The target is a CHC2 zinc finger domain-containing protein from Negativicutes.

Target sequence: MRDPRMEAFVQQVRAGTDILAVVQSYVSLKRKGNRYWGCCPFHSEKTASFSVVPSEGFFYCFGCHAGGDAFKFLSLIEHITPFEAILRQAEQLGIERPARKRDAQVHI

Starting minibinder: SKKDRKEAKRLVKEVERILAILMKDEEGEKEYYKKLMKTYKKAKKLLNESEIDELRNAMLPYLKYRFILRQ

The two are predicted to dock like this:
Amino acid sequence: MRDPRMEAFVQQVRAGTDILAVVQSYVSLKRKGNRYWGCCPFHSEKTASFSVVPSEGFFYCFGCHAGGDAFKFLSLIEHITPFEAILRQAEQLGIERPARKRDAQVHI
Amino acid sequence: SKKDRKEAKRLVKEVERILAILMKDEEGEKEYYKKLMKTYKKAKKLLNESEIDELRNAMLPYLKYRFILRQ
Repeated sequence: MRDPRMEAFVQQVRAGTDILAVVQSYVSLKRKGNRYWGCCPFHSEKTASFSVVPSEGFFYCFGCHAGGDAFKFLSLIEHITPFEAILRQAEQLGIERPARKRDAQVHI
Repeated sequence: SKKDRKEAKRLVKEVERILAILMKDEEGEKEYYKKLMKTYKKAKKLLNESEIDELRNAMLPYLKYRFILRQ
């Protein structure tokens, strides 16, 4: 069951997360209009088919079809869960996780 | 070749038709997504770099919907 406070927290972290800055830590990107392009870090290919659309918070690779938001990108590149990626971004942004009396229980 | 250019135009129109179907979020979405990608791969082989960019730009709104909004 999803907690409204947790949903608000996730949205706050998402709003504060710059997918372009996140991806550029791992991938060289070149600007082309309102998009950025580079070689996909998740598979090998000869052409730049990996795209970031910063205004939409979205990446997609036309070569291997990986796609999603910044948290999905982090989950793939760091081999962590998307929730773990959210927590790491929250820490970097100084956004506090909601206090939950049941955080130590298996009801998440 | 003129045959290749005619085929490229046909494939681009087919991608656009499939995208219109997918954006309505009707039954058979998985099969139409597979068809979209197969058609895109065929079109890519016959298009120049600028045309590939235009085709990719047309596909991105659906791809955002599929991978971000439908989650």

All structures and binding outcomes here are computed predictions, not measurements.

## Design 1: Asp53Thr and Leu60Val

Both positions sit in the binder's third helix. Asp53 forms a salt bridge with target Lys32, and Leu60 packs against target Arg35, Phe58 and Phe62. With the starting design as the baseline, the pair sharply lowers predicted affinity. The model finds no convincing bound arrangement. Losing a charge pair and shortening a central hydrophobic side chain could each contribute.

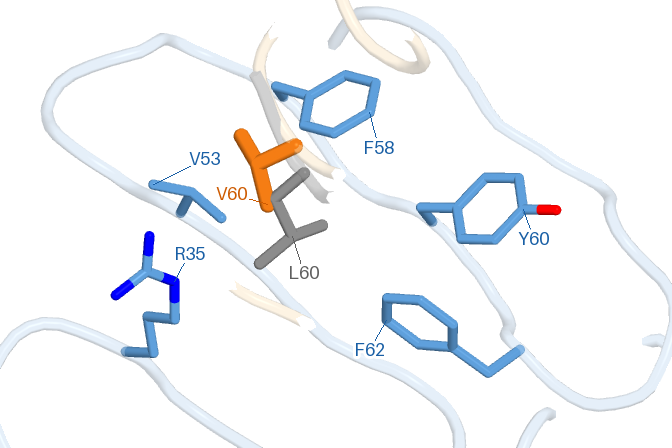
Leu60Val near target Arg35, Phe58 and Phe62, with the old side chain gray, the new one orange and the target's residues blue. Dashes in these pictures mark polar contacts in a single prediction; some don't hold up in repeat predictions, and the text doesn't count them.

## Design 2: Lys64Ala

Lys64, also in helix 3, lies against target Glu56 and Phe58 and makes a salt bridge with the glutamate. The variant is predicted to be affinity-enhancing and becomes the best design so far. Alanine still touches both residues, while binder Leu60 shifts from target Phe58 to Val53 and binder Phe67 picks up Phe58. A smaller side chain may let the helix settle better, outweighing the lost salt bridge and a lost hydrogen bond from binder Asn57 to target Arg35.

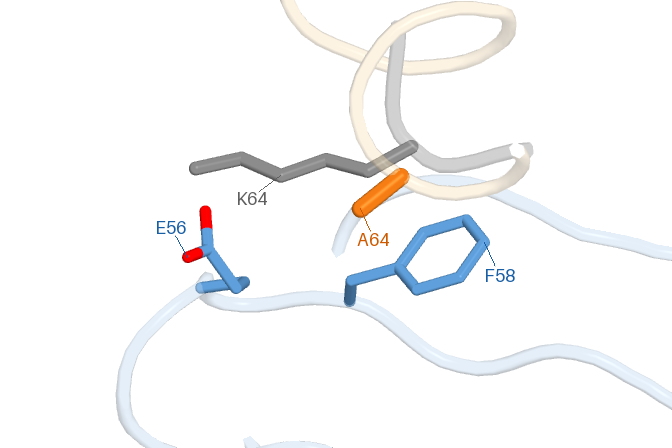
Lys64Ala beside target Glu56 and Phe58.

## Design 3: Leu60Met

Binder Leu60 now contacts target Arg35, Trp37, Val53 and Phe62. The methionine variant should bind less tightly than the best design so far. It keeps all those contacts and adds target Phe58, so lost packing is not the explanation. The more flexible methionine may cost more to hold in place.

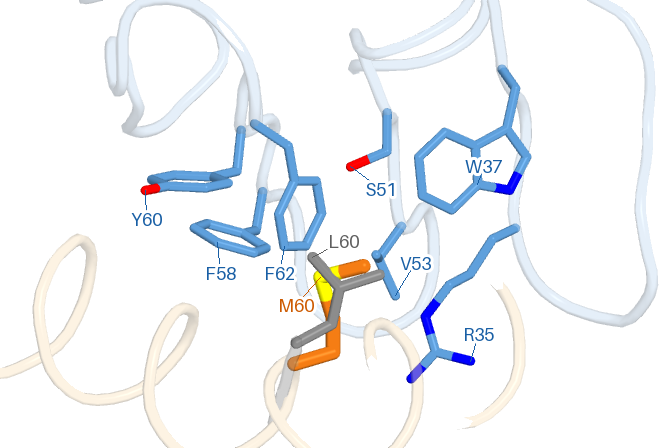
Leu60Met among target Arg35, Trp37, Val53, Phe58 and Phe62.

## Design 4: Tyr40Glu and Ala64Ile

Tyr40, in binder helix 2, rests on Phe62 in a target loop, and Ala64 touches target Glu56 and Phe58. In predicted binding, the pair is about level with the best design so far, and it is not kept. Glu40 only grazes Phe62, while Ile64 retains alanine's partners. Position 64 may tolerate a larger nonpolar group, though the two effects could be cancelling.

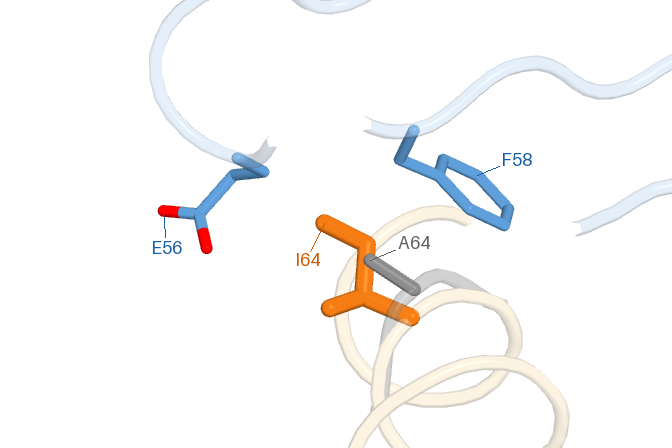
Ala64Ile beside target Glu56 and Phe58.

## Design 5: Tyr32Arg and Ala64Lys

Binder Tyr32 has no consistent target contact, and Ala64 sits against target Glu56 and Phe58. Introducing these replacements lowers predicted affinity. Arg32 makes no lasting contact either. Lys64 restores the salt bridge, but the packing that binder Leu60 and Phe67 gained in design 2 disappears. That fits lysine being a poorer choice here, although Tyr32Arg may contribute.

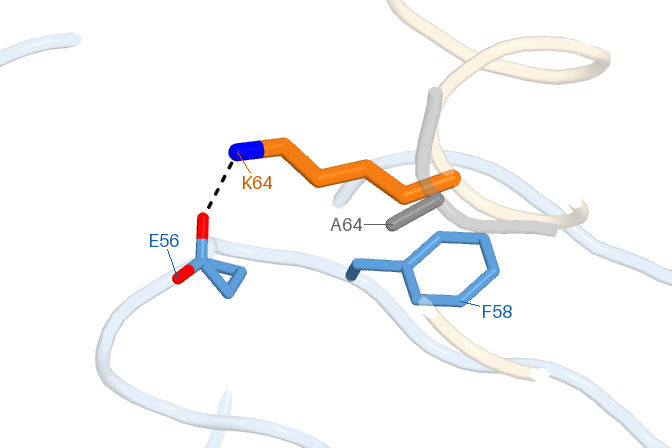
Ala64Lys beside target Glu56 and Phe58.

## Design 6: Arg56Gln and Phe67Trp

In helix 3, Arg56 packs on target Trp37, Ser49 and Phe62 and hydrogen-bonds to the Ala48 backbone. Binder Phe67 covers target Phe58, Tyr60 and Gly67. The pair is expected to improve binding, and both replacements are carried forward.

Gln56 stays on Phe62 and hydrogen-bonds to target Arg35, which also gains a salt bridge from binder Asp53 and a hydrogen bond from binder Asn57. Trp67 spans target Phe58, Gly68, Asp69 and Lys72, largely taking over from binder Ile68. Removing a positive charge near Arg35 and laying a broader ring over the glycine-containing strand are both plausible gains, but they cannot be separated.

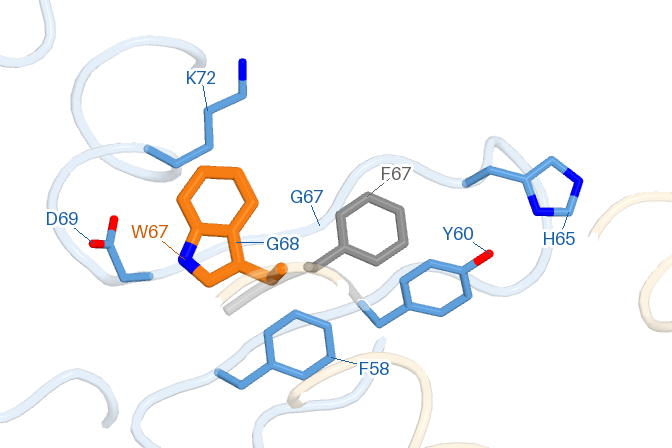
Phe67Trp near target Phe58, Tyr60, Gly68, Asp69 and Lys72.

## Design 7: Gln56Met and Met59Phe

Binder Gln56 hydrogen-bonds to target Arg35, and both it and Met59 lean on target Phe62. Against the best design so far, the pair greatly lowers predicted affinity. No reliable docked structure emerges. Methionine cannot reproduce the amide's hydrogen bond, and a rigid ring at 59 might crowd Phe62.

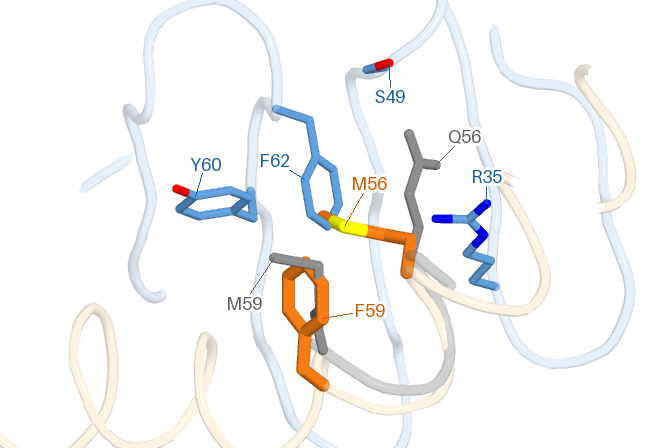
Gln56Met and Met59Phe laid onto the earlier design's pose, near target Arg35, Ser49, Tyr60 and Phe62.

## Design 8: Tyr40Ile and Asp53Glu

Binder Tyr40 packs on target Phe62, while Asp53 forms salt bridges with target Lys32 and Arg35. The variant is predicted to be strongly affinity-lowering. Ile40 loses steady contact with the target, and Glu53 pairs only with Lys32. Either loss could matter, and keeping the charge does not necessarily keep the geometry.

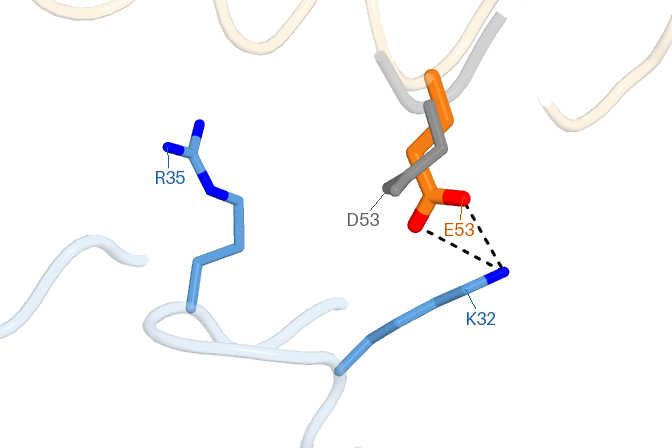
Asp53Glu near target Lys32 and Arg35.

## Design 9: Met37Gln and Lys44Arg

Both are in binder helix 2. Met37 only brushes target Tyr60 and His65, and Lys44 has no stable contact. This variant should bind more tightly, and it becomes the best design so far. Gln37 hydrogen-bonds to target Tyr60, Arg44 just reaches target Thr47 and Ala48, and binder Leu60 adds target Ser51. Trading a marginal contact for a hydrogen bond is a reasonable explanation, but neither replacement is tested alone.

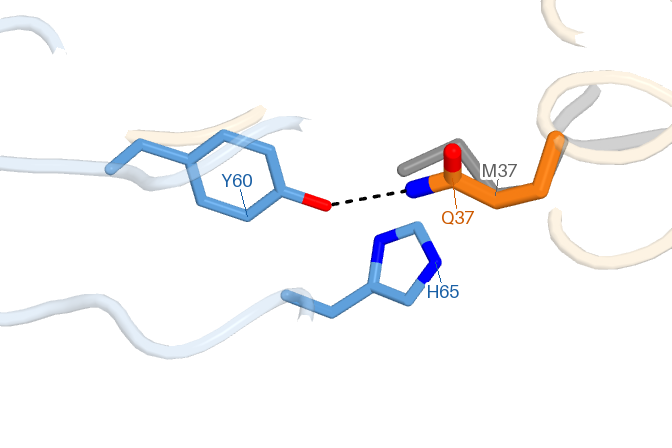
Met37Gln near target Tyr60 and His65.

## Design 10: Tyr40Glu and Arg66Tyr

Binder Tyr40 sits on target Phe62, and Arg66, in helix 3, has no regular partner on the target. In predicted binding, the pair is a step backward from the best design so far. Glu40 still packs on Phe62, binder Arg44 gains a hydrogen bond to that residue's backbone, and Tyr66 stays out of the interface. These contacts do not explain the decline.

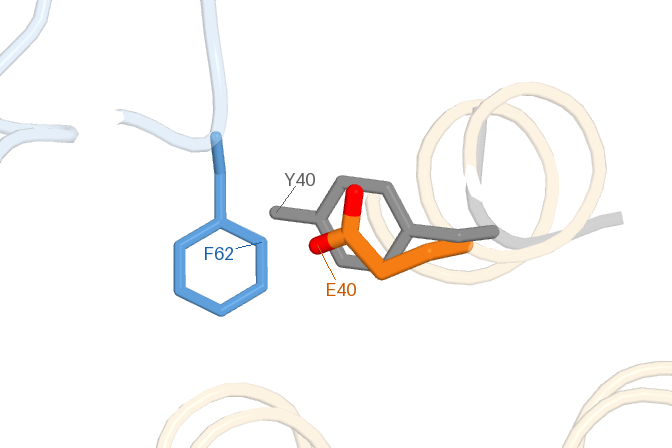
Tyr40Glu beside target Phe62.

## Design 11: Ala58Ser

Binder Ala58 lies in helix 3 without steadily touching the target. Introducing serine lowers predicted affinity by a large margin. Ser58 makes no steady contact either, and the only loss is between binder Leu60 and target Ser51. Serine favors helices less than alanine does, so it may unsettle the helix that carries most of the interface.

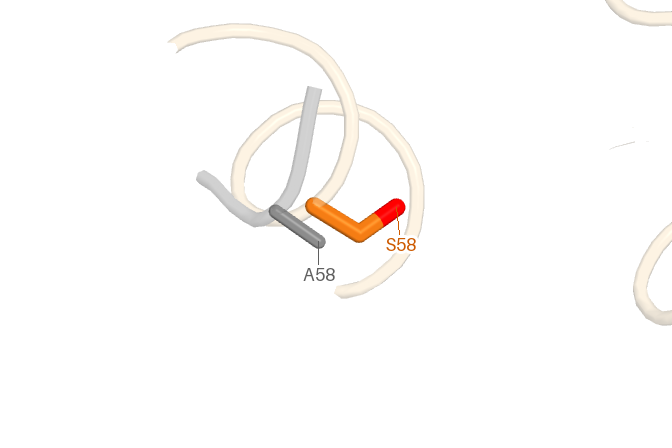
Ala58Ser, with no target residue close enough to be drawn.

## Design 12: Tyr40Glu and Ala58Ser

Here the same Ala58 replacement is combined with a change to binder Tyr40, which contacts target Phe62. The pair is expected to weaken binding relative to the best design so far, though less than Ala58Ser alone. Glu40 keeps Phe62, and binder Arg44 again bonds to its backbone, while binder Gln37 loses its bond to target Tyr60 and packing on target Arg35 thins. Glu40 seems to soften the damage, perhaps by positioning Arg44 one helical turn away.

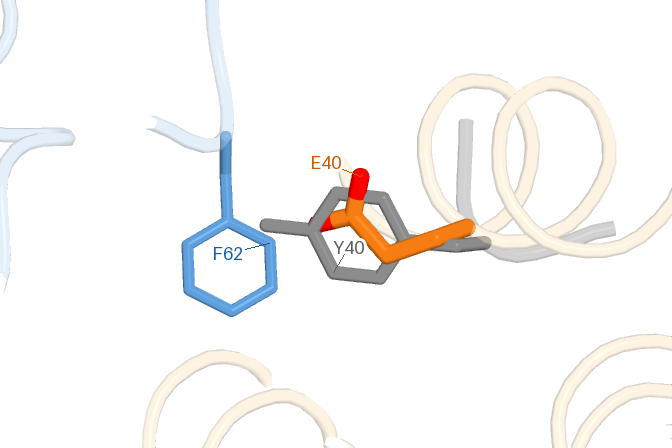
Tyr40Glu next to target Phe62.

## Design 13: Gln56Arg and Trp67Phe

Binder Gln56 engages target Arg35 and Phe62, and Trp67 stretches from target Phe58 across Gly67 and Gly68 to Asp69 and Lys72. With the best design so far as the baseline, restoring the original residues lowers predicted affinity. Arg56 returns to target Trp37, Ser49 and Ala48, and target Arg35 loses its bonds to binder positions 53 and 56. Phe67 falls short of Asp69 and Lys72. This supports design 6, again without separating its replacements.

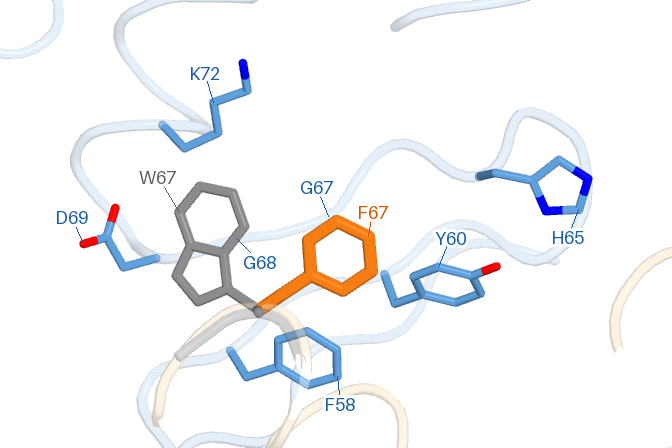
Trp67Phe near target Phe58, Tyr60, Gly67, Gly68, Asp69 and Lys72.

## Design 14: Arg66Tyr

Binder Arg66, which has no persistent target contact, is now replaced by itself. The variant is predicted to be strongly affinity-lowering. Tyr66 also stays clear of the target, and small shifts elsewhere do not account for the drop. An effect on the binder's own fold or charge is possible. Design 10 fares less badly, again suggesting that Glu40 partly compensates.

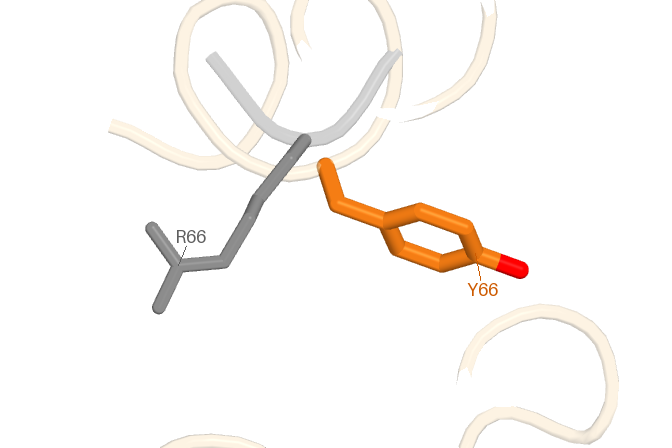
Arg66Tyr, with no target residue near enough to show.

## Design 15: Asn57Thr and Trp67Phe

Binder Asn57 packs against and hydrogen-bonds to target Arg35, while Trp67 covers the patch from target Phe58 to Lys72. The variant should bind less tightly than the best design so far. Thr57 hardly reaches Arg35, and Phe67 gives up target Gly68, Asp69 and Lys72, with binder Ile68 only partly filling in. Reduced reach at either position could be responsible.

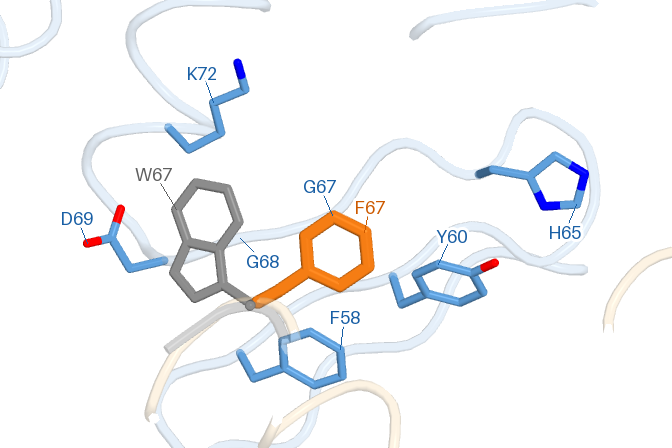
Trp67Phe among target Phe58, Tyr60, Gly67, Gly68, Asp69 and Lys72.

## Design 16: Tyr40Met and Gln56Lys

Binder Tyr40 and Gln56 both touch target Phe62, and Gln56 also bonds to target Arg35. In predicted binding, this pair is a large step backward. Met40 makes no steady contact. Lys56 packs on target Trp37 and Phe62, and Arg35 loses its bonds to binder positions 53 and 56. As with arginine, a positive charge at 56 appears to disturb this polar cluster, though Tyr40Met may share the blame.

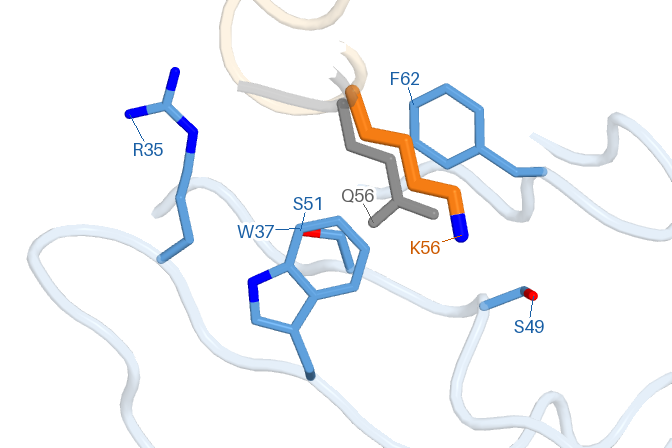
Gln56Lys near target Arg35, Trp37 and Phe62.

## Design 17: Leu63Gln

Leu63, in binder helix 3, nestles among target Phe58, Tyr60 and Phe62. Introducing glutamine sharply lowers predicted affinity. Gln63 keeps Phe58 and Tyr60 but loses Phe62, and binder Leu60, Ala64 and Trp67 each lose a contact. Burying a polar amide among aromatic rings probably costs hydrogen bonds to water with little in return.

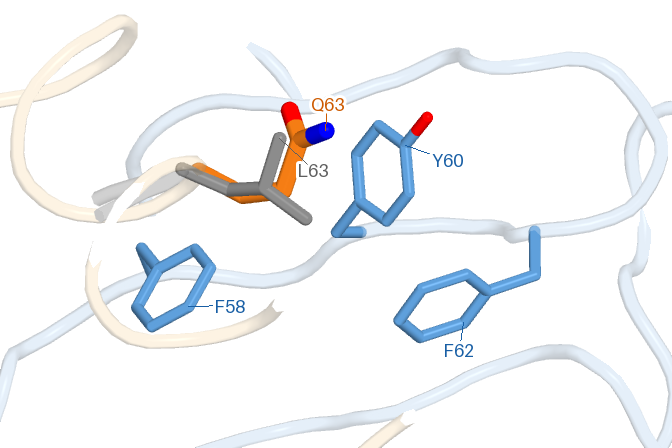
Leu63Gln among target Phe58, Tyr60 and Phe62.

## Design 18: Gln37Phe and Ala64Ser

Binder Gln37 hydrogen-bonds to target Tyr60, and Ala64 contacts target Glu56 and Phe58. The pair is expected to weaken binding. Phe37 packs on target Tyr60 and His65 without the hydrogen bond, while Ser64 stays on Phe58 and gains a bond to Glu56. The lost Tyr60 bond or serine's weaker helix preference may outweigh the new contacts.

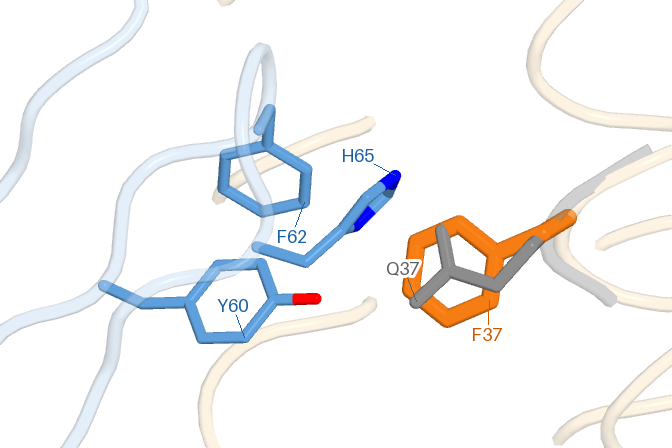
Gln37Phe near target Tyr60, Phe62 and His65.

## Design 19: Asp53Ile and Trp67Asn

Binder Asp53 packs on target Lys32 and forms a salt bridge with Arg35, while Trp67 lies over target Phe58, Gly67, Gly68, Asp69 and Lys72. Compared with the best design so far, the pair lowers predicted affinity. Ile53 touches target Lys32 and Trp37 but cannot form a salt bridge, and Asn67 retains only Phe58 and Gly67. Both the lost charge and the smaller footprint probably count.

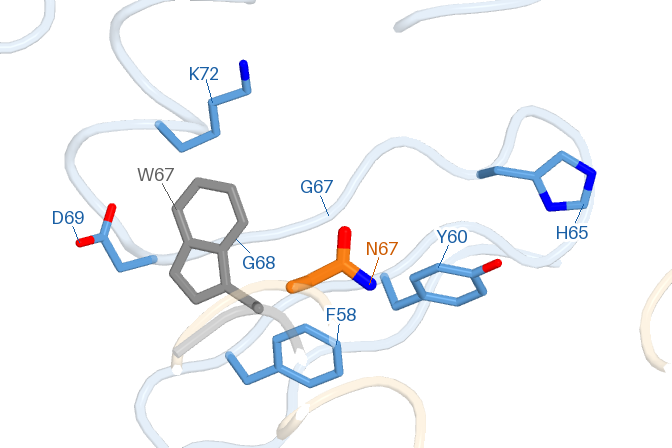
Trp67Asn near target Phe58, Gly67, Gly68, Asp69 and Lys72.

## The best design and what the target wants

Design 9 is the best overall, carrying Met37Gln, Lys44Arg, Arg56Gln, Lys64Ala and Phe67Trp. It is predicted to bind far better than the start, with a confidently modelled interface.

Final sequence: SKKDRKEAKRLVKEVERILAILMKDEEGEKEYYKKLQKTYKKARKLLNESEIDELQNAMLPYLAYRWILRQ

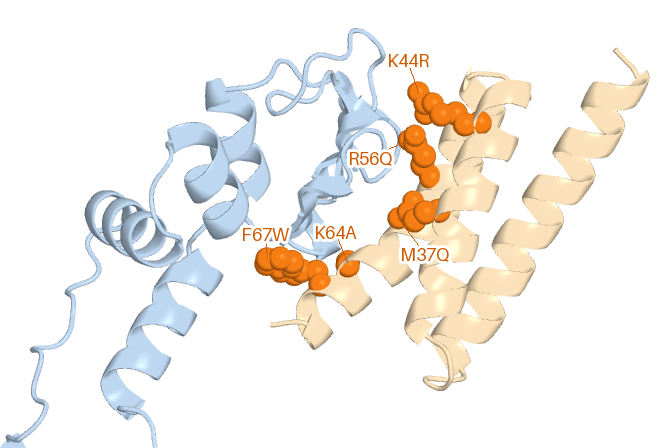
The final complex, with the target pale blue, the binder pale orange and the side chains that differ from the start as orange spheres.

The predictions favor a hydrophobic face on binder helix 3 against target Phe58, Tyr60 and Phe62. Leu60 and Leu63 form its center, with Met59 alongside, and single replacements show a preference for leucine over methionine at 60 and over glutamine at 63. At 64, alanine beats lysine despite the lysine's salt bridge.

The remaining interface preferences come from paired replacements and are less certain. Target Arg35 appears best served by binder Asp53 and the neutral amides Gln56 and Asn57, with no positive charge at 56. A broad tryptophan ring at binder position 67 suits the surface running to target Lys72. From helix 2, Gln37 supplies a hydrogen bond to target Tyr60 and Tyr40 covers target Phe62. Glutamate at 40 may be workable, whereas isoleucine and methionine lose that contact.

The predictions also favor keeping binder Ala58 and Arg66. Neither steadily touches the target, yet serine at 58 or tyrosine at 66 alone causes a large drop in predicted binding, so avoid treating positions outside the interface as free to change.